# Side-chain chemistry at the interface of a minibinder and a BFN domain protein

The binding site on this BFN domain-containing protein from Acidobacteriota posed a mixed chemical problem. Aliphatic and aromatic side chains were spread over its strands, loops and C-terminal helices, with acidic and basic residues close by. A binder had to cover the nonpolar surface while accommodating those charges.

Target sequence: MSENTEAPAAQLEVEIRGLILDPVSNTPIVILKKSDENLFLPIWIGIFEANAIALQLEGVATPRPMTHDLLRSVIAALGARVEGITVHSLVESTFHARILVRAADGHLCEIDARPSDAIALALRCQAPIHVAAAVFREAHAVDFREGEDEEARLREWLESLTPEQLGKYKM

The starting design was a 78-residue, three-helix minibinder: SANEEFVIREYKEFVAEVENNNYSRAELARRFKRLVRKMLRRLDKVKDKKEKRRMFEMIIIIIPLALAFLADYIEKHQ

Computed backbone of the complex, before any changes:
């Protein structure tokens, strides 16, 4: 009955606030927001998975099912249901997620997934998204990597930023 | 570390200032730029290479957080 006891009691429901590009690496970032708080978690994701998420956030229909649409359809065809996903750990600067699937016979399956894929699926299934409280704490302890002229690129980006760019999701 | 605490404190003060005022989009952009510039000026003063790198990565994380906060603020006050 209580199937999420592996987390130390605290999983926090989040919503997708949006997608932006990391101004240094130009890599997509999905921003998760803890409901009712100004507590945000950035997760660096791949461009293809970011597109899958953006399509759902913007309500864009595609003429053919994309990979994550197909995944939803396969799960449904097997008589199963996505009950939720959880971003549960940060290991060596990589976020790990699980997808919680209720099988047709009623047992709960936990499937390892990248956060990007888990989120893309959860949005399509209208399933809740959770983050373990420990992940919020650990996300601020990631070691910095040695860089070339990242500071210069950041300063250049910063000076080019316009007021119109504030408040927009990027696709 | 004191440098990491500085970054966090500056972000929290930025959030509080924005929430307590009714700033235009232009003023929000100026304040965001001021926040980042202030953190970078402090970063330039850090002599220890490892500490400097650690602080820089924290600044990189704060930027998308601040942008997400601003997007949320603008949506609520449009």
């Amino acid at each position: 009955m209580s199937e999420n006891t592996e987390a130390p009691a605290a999983q926090l429901e989040v919503e997708i606030r949006g997608l932006i590009l990391d101004p240094v690496s130009n890599t997509p970032i999905v921003i998760l927001k803890k409901s009712d708080e100004n507590l945000f978690l950035p997760i660096w994701i791949g461009i293809f998975e970011a597109n899958a998420i953006a399509l759902q956030l913007e309500g864009v229909a595609t003429p053919r099912p994309m990979t994550h649409d197909l995944l939803r359809s396969v799960i449904a065809a097997l008589g199963a249901r996505v009950e939720g996903i959880t971003v549960h750990s940060l290991v060596e600067s990589t976020f790990h997620a699980r997808i919680l699937v209720r099988a047709a016979d009623g047992h709960l399956c936990e499937i390892d997934a990248r956060p990007s894929d888990a989120i893309a699926l959860a949005l399509r299934c209208q399933a809740p998204i959770h983050v373990a409280a420990a992940v919020f704490r650990e996300a601020h302890a990631v070691d910095f990597r040695e860089g070339e002229d990242e500071e210069a690129r950041l300063r250049e980006w910063l000076e080019s930023l316009t007021p119109e760019q504030l408040g927009k999701y990027k696709m | 570390s004191a440098n990491e605490e500085f970054v966090i404190r500056e972000y929290k003060e930025f959030v509080a200032e924005v929430e307590n005022n009714n700033y235009s989009r232009a003023e929000l952009a100026r304040r965001f730029k001021r926040l980042v510039r202030k953190m970078l000026r402090r970063l330039d003063k850090v002599k220890d290479k490892k500490e400097k790198r650690r602080m820089f990565e924290m600044i990189i994380i704060i930027i998308p957080l601040a942008l997400a906060f601003l997007a949320d603020y603008i949506e609520k006050h449009q």

All structures and binding outcomes described here were produced by computation, and none was measured. Each variant was made from, and compared with, the best design so far, termed the reference. Mutations always refer to the binder, and target residues are identified as such.

## Contacts along the second and third helices

The variant p.Tyr11Ala, p.Arg25Leu and p.Leu43Ile had reduced predicted binding. In the reference, Arg25 of helix 2 lay against target Pro163 and Leu166 and hydrogen-bonded to the latter's backbone, which a leucine side chain cannot do. Binder Tyr11 and Leu43 only grazed the target. The variant could not be placed reliably, so the cause remained uncertain.

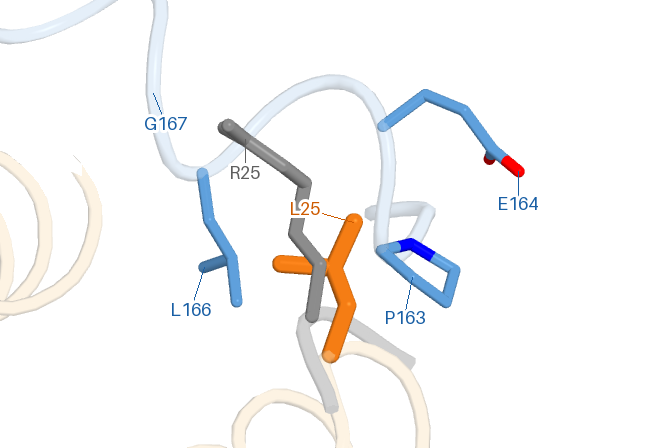
The p.Arg25Leu site, with the old side chain in gray, the new one in orange, and target Pro163, Glu164, Leu166 and Gly167 in blue. Throughout, dashed lines are the polar contacts of just the one model drawn; the text counts only contacts that most of the models share.

Combining p.Lys33Asp, p.Val36Leu and p.Lys49Gly greatly reduced predicted binding. Binder Lys33 and Val36 had both rested on target Leu158, and the lysine also bonded to the backbone of target Leu161, whereas binder Lys49 had no stable partner. No dependable pose emerged, but a short, acidic aspartate would plausibly neither cover the leucines nor donate a hydrogen bond.

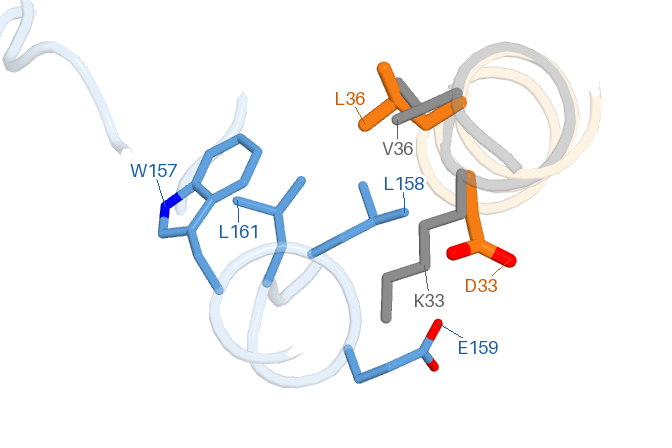
Mutations p.Lys33Asp and p.Val36Leu, superposed on the earlier pose, beside target Trp157, Leu158, Glu159 and Leu161.

With p.Glu57Leu and p.Ile74Glu, both in helix 3, predicted binding was reduced. Glu57 had contacted target Phe144, and Ile74 had met target Leu166. Placing a carboxylate against that leucine may have been costly, although the variant's orientation was too uncertain to tell.

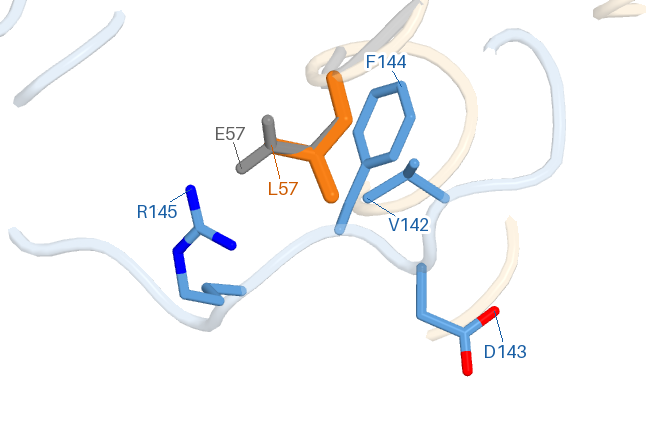
Mutation p.Glu57Leu, superposed on the earlier pose, near target Val142, Asp143, Phe144 and Arg145.

## Helix 3 and the flanks of the site

Together, p.Glu4Ile, p.Lys52Arg and p.Ala68Arg greatly improved predicted binding, and this variant became the reference. Lys52 had scarcely reached target Glu151, whereas Arg52 formed a salt bridge with it. Ala68 had sat on target Ile31 and Phe40, but Arg68 lay against target Trp44 and Met171, surfaces suited to a long side chain with a flat guanidinium group. Binder Ile4 made no lasting contact.

The pose also shifted, bringing helix 1 onto target Pro23 and Val24 and breaking a hydrogen bond from binder Glu19 to target Asn38. The gain could not be assigned to one mutation.

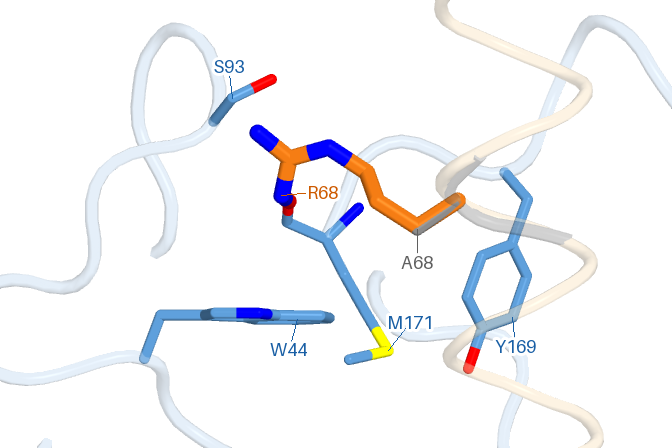
Mutation p.Ala68Arg with target Trp44, Ser93, Tyr169 and Met171, the old binder being overlaid on the new pose.

Predicted binding was reduced by p.Leu70Phe with p.Ile74Ala. Both original residues had touched target Leu166. Phe70 kept that contact but Ala74 did not, and binder Leu67 also parted from target Trp157. Thinner nonpolar coverage of the target's helices was a likely explanation.

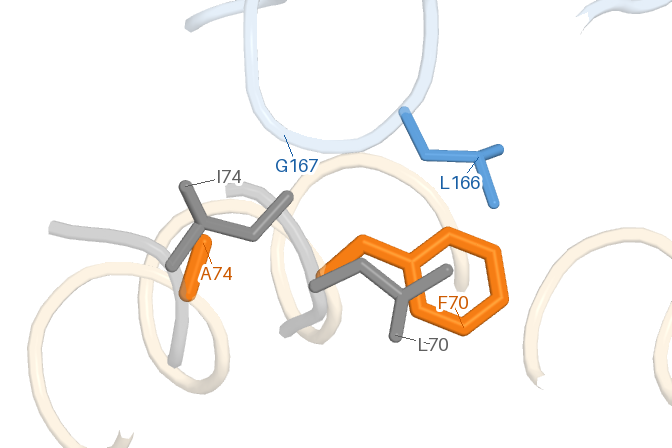
Mutations p.Leu70Phe and p.Ile74Ala beside target Leu166 and Gly167.

A large reduction in predicted binding followed p.Leu28Asp, p.Leu40Ser and p.Arg53Phe. Phe53 lay against target Asn38 and Phe144 but lacked arginine's hydrogen bond to that asparagine and its salt bridge to target Glu150. In helix 2, Ser40 retained target Leu154 and bonded to target Glu151 while losing target Arg155, and Asp28 gave up a marginal contact with target Leu166. Both charge pairing and packing probably suffered.

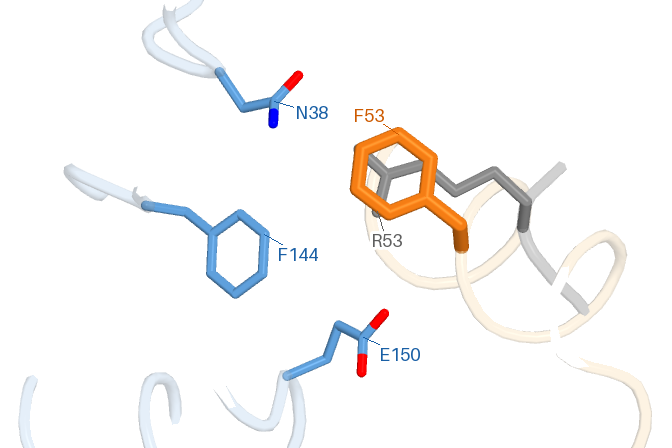
Mutation p.Arg53Phe among target Asn38, Phe144 and Glu150.

The pair p.Tyr11His and p.Leu43Ile reduced predicted binding. Tyr11 of helix 1 had spanned target Pro23 and Val24, while the smaller histidine reached only the valine. The β-branched Ile43 kept little of leucine's contact with target Glu151. Either loss could have contributed.

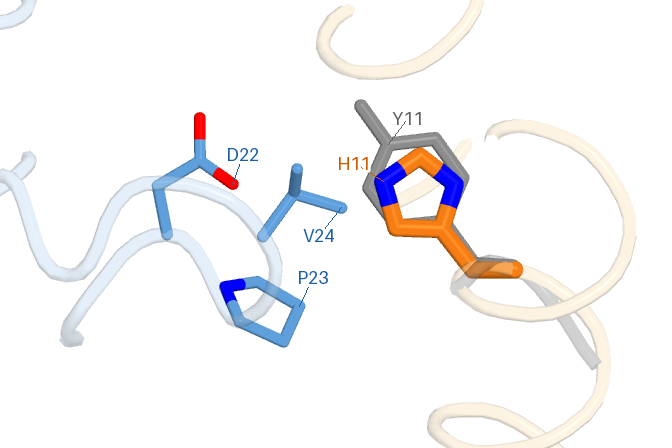
Mutation p.Tyr11His next to target Asp22, Pro23 and Val24.

## The surface around target Phe40

Introducing p.Ala29Tyr and p.Pro64Ile improved predicted binding, and both entered the reference. Pro64 had contacted target Pro42, Tyr169 and Met171, whereas Ile64 covered target Phe40 and Pro42. Isoleucine offered a larger hydrophobic surface and restored a backbone amide hydrogen within helix 3, either of which might have helped. Tyr29 kept alanine's contact with target Pro163, lost target Leu166, and added target Leu161 and Thr162, bonding to the former's backbone. The two contributions were not separated.

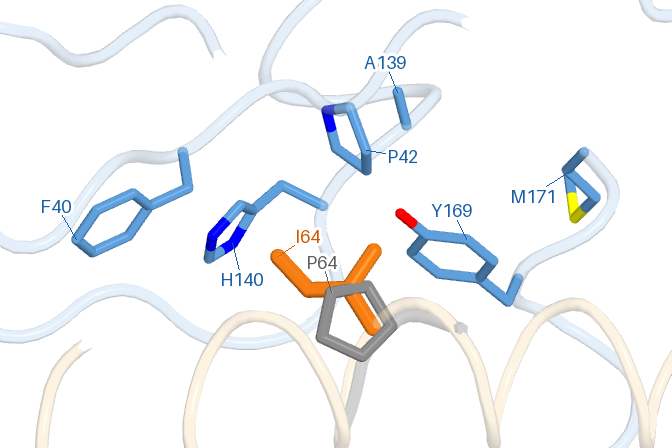
Mutation p.Pro64Ile with target Phe40, Pro42, His140, Tyr169 and Met171.

The set p.Ile8Lys, p.Tyr29Ala and p.Ile60Leu improved predicted binding and was carried forward. Leu60 preserved isoleucine's contacts with target Asn38 and Phe40 and also reached target Phe144 and Leu154, suggesting that its shape fitted better between strand and helix. Lys8 touched target Pro23, as Ile8 had. Restoring Ala29 recovered target Leu166, and binder Lys33 regained hydrogen bonds to the target backbone while losing a salt bridge. Tyrosine at position 29 was thus dispensable in this combination.

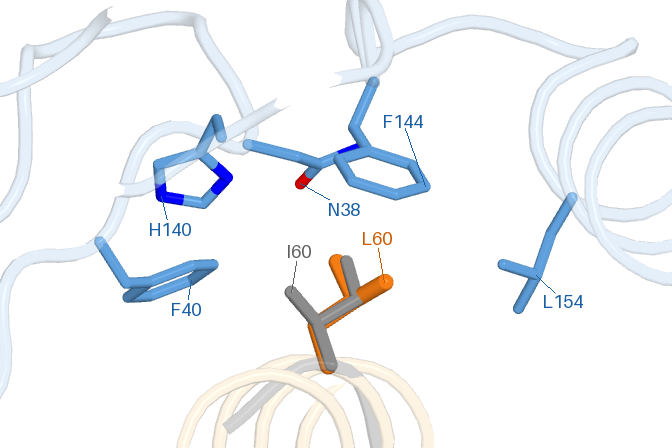
Mutation p.Ile60Leu surrounded by target Asn38, Phe40, His140, Phe144 and Leu154.

For p.Arg52Gly with p.Leu60Met, predicted binding was reduced. Glycine removed the salt bridge to target Glu151 and may also have loosened helix 3. Methionine retained target Asn38, Phe40 and Phe144 but missed target Leu154. Each mutation therefore cost a contact with the same target helix.

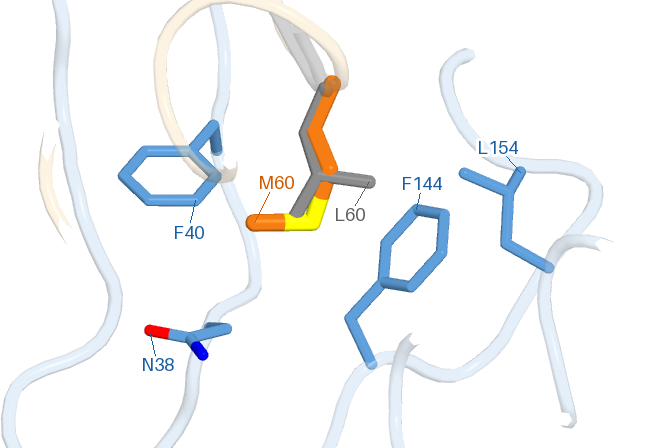
Mutation p.Leu60Met with target Asn38, Phe40, Phe144 and Leu154.

## Target Trp157 and the surrounding nonpolar surfaces

The mutations p.Lys33Arg and p.Leu67Phe together reduced predicted binding. Binder Lys33 had bonded to the backbone of target Leu158, Glu159 and Leu161, and arginine kept only the last of these bonds. Leu67 had met target Trp157 and Tyr169. Phe67 exchanged the tyrosine for target Ala141, Leu161 and Leu166, while binder Leu70 lost its hold on target Leu166. The ring may have displaced its neighbor.

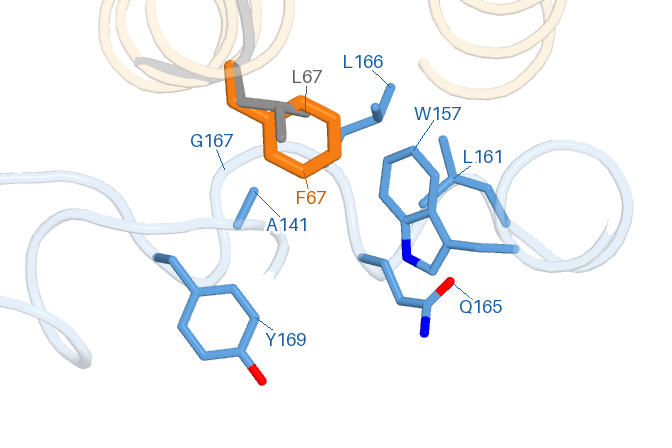
Mutation p.Leu67Phe amid target Ala141, Trp157, Leu161, Leu166 and Tyr169.

Predicted binding was sharply reduced in the variant p.Lys12Val, p.Leu60Phe and p.Ile64Asp. Asp64 left target Phe40, Pro42 and His140 and touched only target Met171, consistent with a charge being poorly tolerated on that largely nonpolar patch. Phe60 gained target His140 but lost target Asn38 and Leu154. A firmer contact between Val12 and target Pro23 did not compensate.

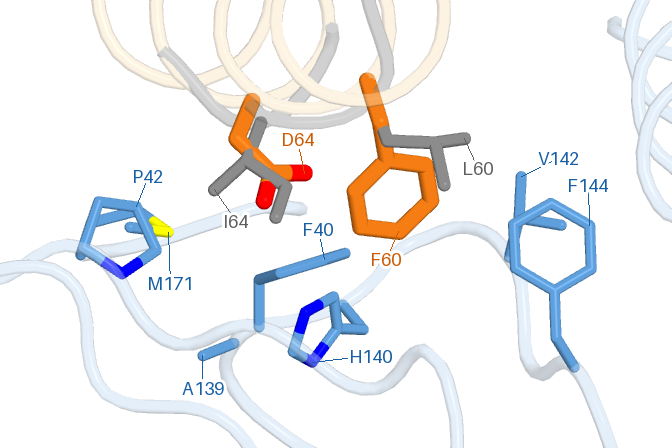
Mutations p.Leu60Phe and p.Ile64Asp with target Phe40, Pro42, His140, Phe144 and Met171.

Pairing p.Tyr11Phe with p.Leu67Tyr greatly reduced predicted binding. Without the hydroxyl, residue 11 kept target Pro23 but not target Val24. Tyr67 left target Trp157 and Tyr169 for target Leu161 and Leu166, and bonded to the backbone of target Gln165. As with phenylalanine, a ring at position 67 seemed to redirect the packing that leucine had provided.

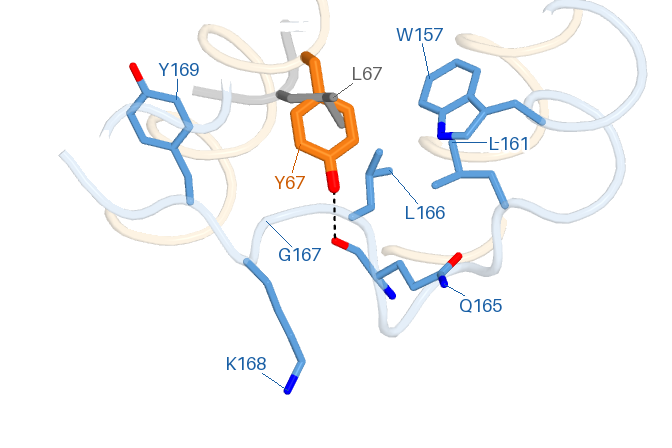
Mutation p.Leu67Tyr near target Trp157, Leu161, Gln165, Leu166 and Tyr169.

The combination of p.Tyr11Lys and p.Arg25Gln strongly reduced predicted binding. Lys11 touched target Pro23 but lost target Val24, and binder Lys8 came away from the same proline. Gln25 stayed on target Pro163 and added a hydrogen bond to its backbone. The losses in helix 1 seemed the likelier cause, although they hardly explained the size of the effect.

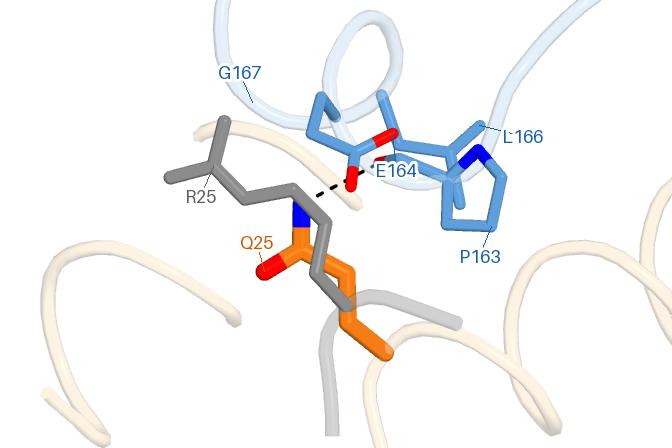
Mutation p.Arg25Gln beside target Pro163, Glu164, Leu166 and Gly167.

## Helix 3 across the strands and adjoining loops

With p.Arg53Lys, p.Glu57Leu and p.Ile74Thr, predicted binding was greatly reduced. Arg53 had formed salt bridges with target Glu146 and Glu150 and a hydrogen bond with target Asn38. Lys53 instead sat near the like charge of target Arg17, whose salt bridge to binder Glu57 was gone. Leu57 rested against target Arg17 and Ile31, and Thr74 lost target Leu166. Keeping a positive charge at position 53 was not enough to preserve the network in this combination.

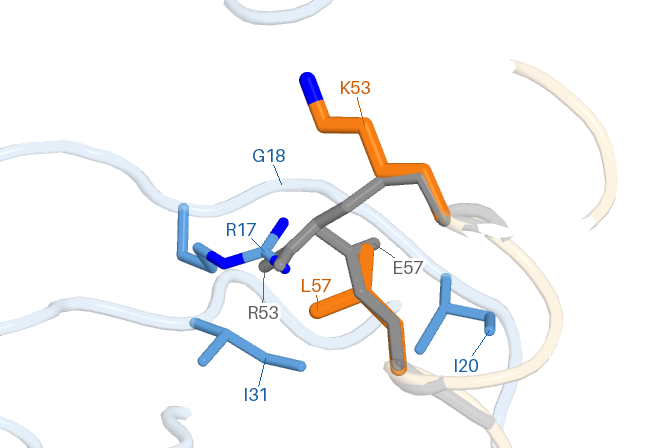
Mutations p.Glu57Leu and p.Arg53Lys with target Arg17, Ile20 and Ile31, the old binder being overlaid on the new pose.

The variant carrying p.Arg25Ile, p.Phe32Tyr and p.Ile64Gln showed reduced predicted binding. Ile25 still met target Pro163, and Tyr32 still covered target Trp157, Leu158 and Leu161. Gln64 traded packing against target Phe40 for hydrogen bonds to the backbone of target Phe40 and Ala139, while binder Arg68 lost target Met171. The new bonds may not have repaid the cost of removing an amide from water.

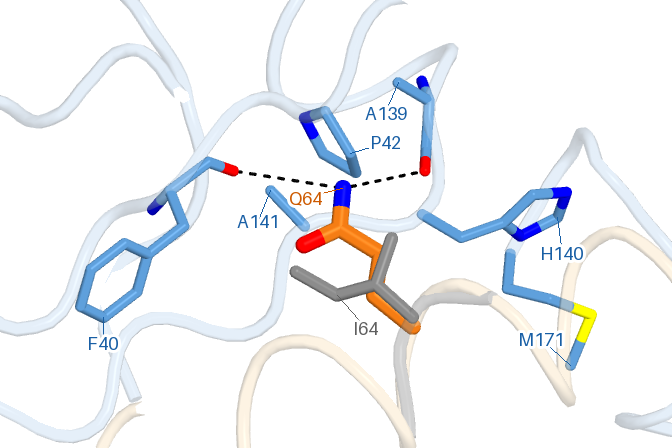
Mutation p.Ile64Gln among target Phe40, Pro42, Ala139, His140 and Ala141.

Introducing p.Glu57Tyr, p.Met58Gly and p.Leu65Asp led to a large reduction in predicted binding. Tyr57 lay on target Pro42 and His140, without glutamate's salt bridge to target Arg17. Asp65 paired with that arginine instead, but surrendered leucine's contacts with target Ile29, Pro42 and Trp44. Met58 had only brushed target Ile20, so any cost of glycine more likely lay in helix stability.

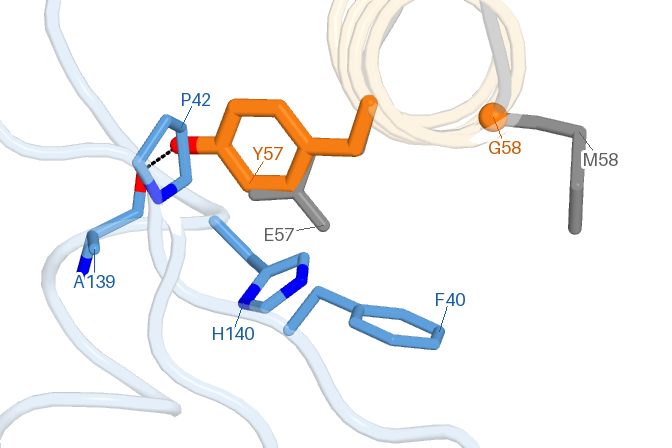
Mutations p.Glu57Tyr and p.Met58Gly with target Phe40, Pro42, Ala139 and His140, the old binder being overlaid on the new pose.

The mutations p.Arg53Leu, p.Arg68Leu and p.Ile74Val left predicted binding much reduced. Leu53 had no stable partner in place of arginine's polar network, and the shorter Val74 no longer reached target Leu166. Leu68 kept target Met171 but exchanged target Trp44 for target Lys170. Losses at widely spaced points on helix 3 probably added together.

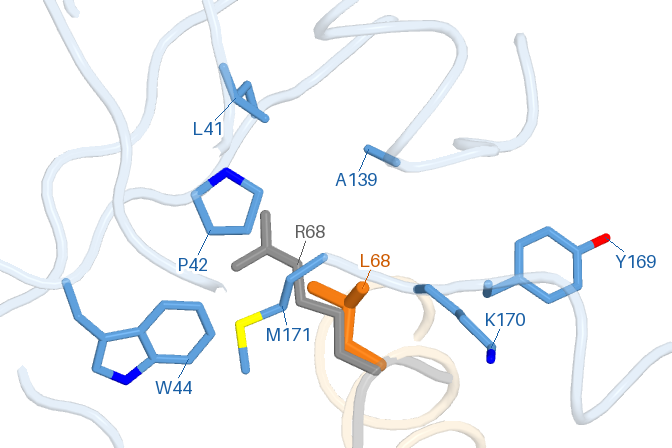
Mutation p.Arg68Leu near target Trp44, Tyr169, Lys170 and Met171.

## The interface as a whole

The best design carried p.Glu4Ile, p.Ile8Lys, p.Lys52Arg, p.Ile60Leu, p.Pro64Ile and p.Ala68Arg. Its predicted binding was greatly improved over the starting design, and its interface was modelled with confidence.

Final sequence: SANIEFVKREYKEFVAEVENNNYSRAELARRFKRLVRKMLRRLDKVKDKKERRRMFEMILIIIILALRFLADYIEKHQ

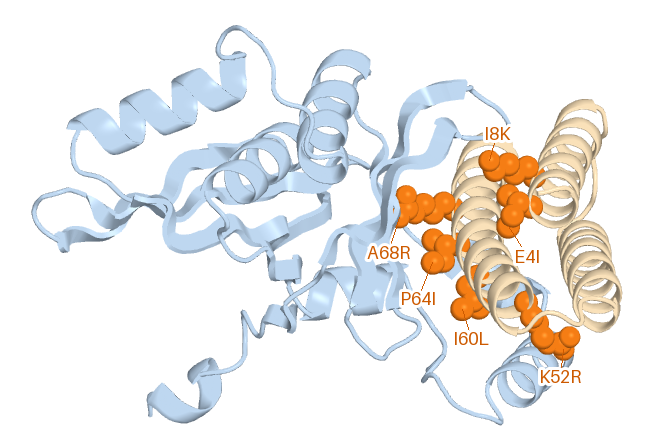
The final complex, with the target in pale blue, the binder in pale orange, and side chains that differ from the start as orange spheres.

The predictions favored an aliphatic face on helix 3, although every variant combined mutations and single-position preferences remained inferences. Leu60 bridged target Phe40 and Leu154, Ile64 and Leu65 covered the surface around target Pro42, Leu67 met target Trp157, and Ile74 reached target Leu166. Long or charged side chains were favored around this face: Arg52 and Arg53 against the target's glutamates, Glu57 against target Arg17, and Arg68 on target Trp44. Helix 2 supplied nonpolar Phe32, Val36 and Leu40 for the target's leucines and Lys33 for its backbone, while Tyr11 of helix 1 spanned target Pro23 and Val24.

The predictions disfavored variants with polar or acidic residues at binder positions 64 or 65, aromatic rings at 60 or 67, shorter or charged side chains at 74, or replacements for Tyr11, Lys33, Arg53 or Glu57. New hydrogen bonds or salt bridges generally did not rescue variants that gave up nonpolar packing at the center of the site.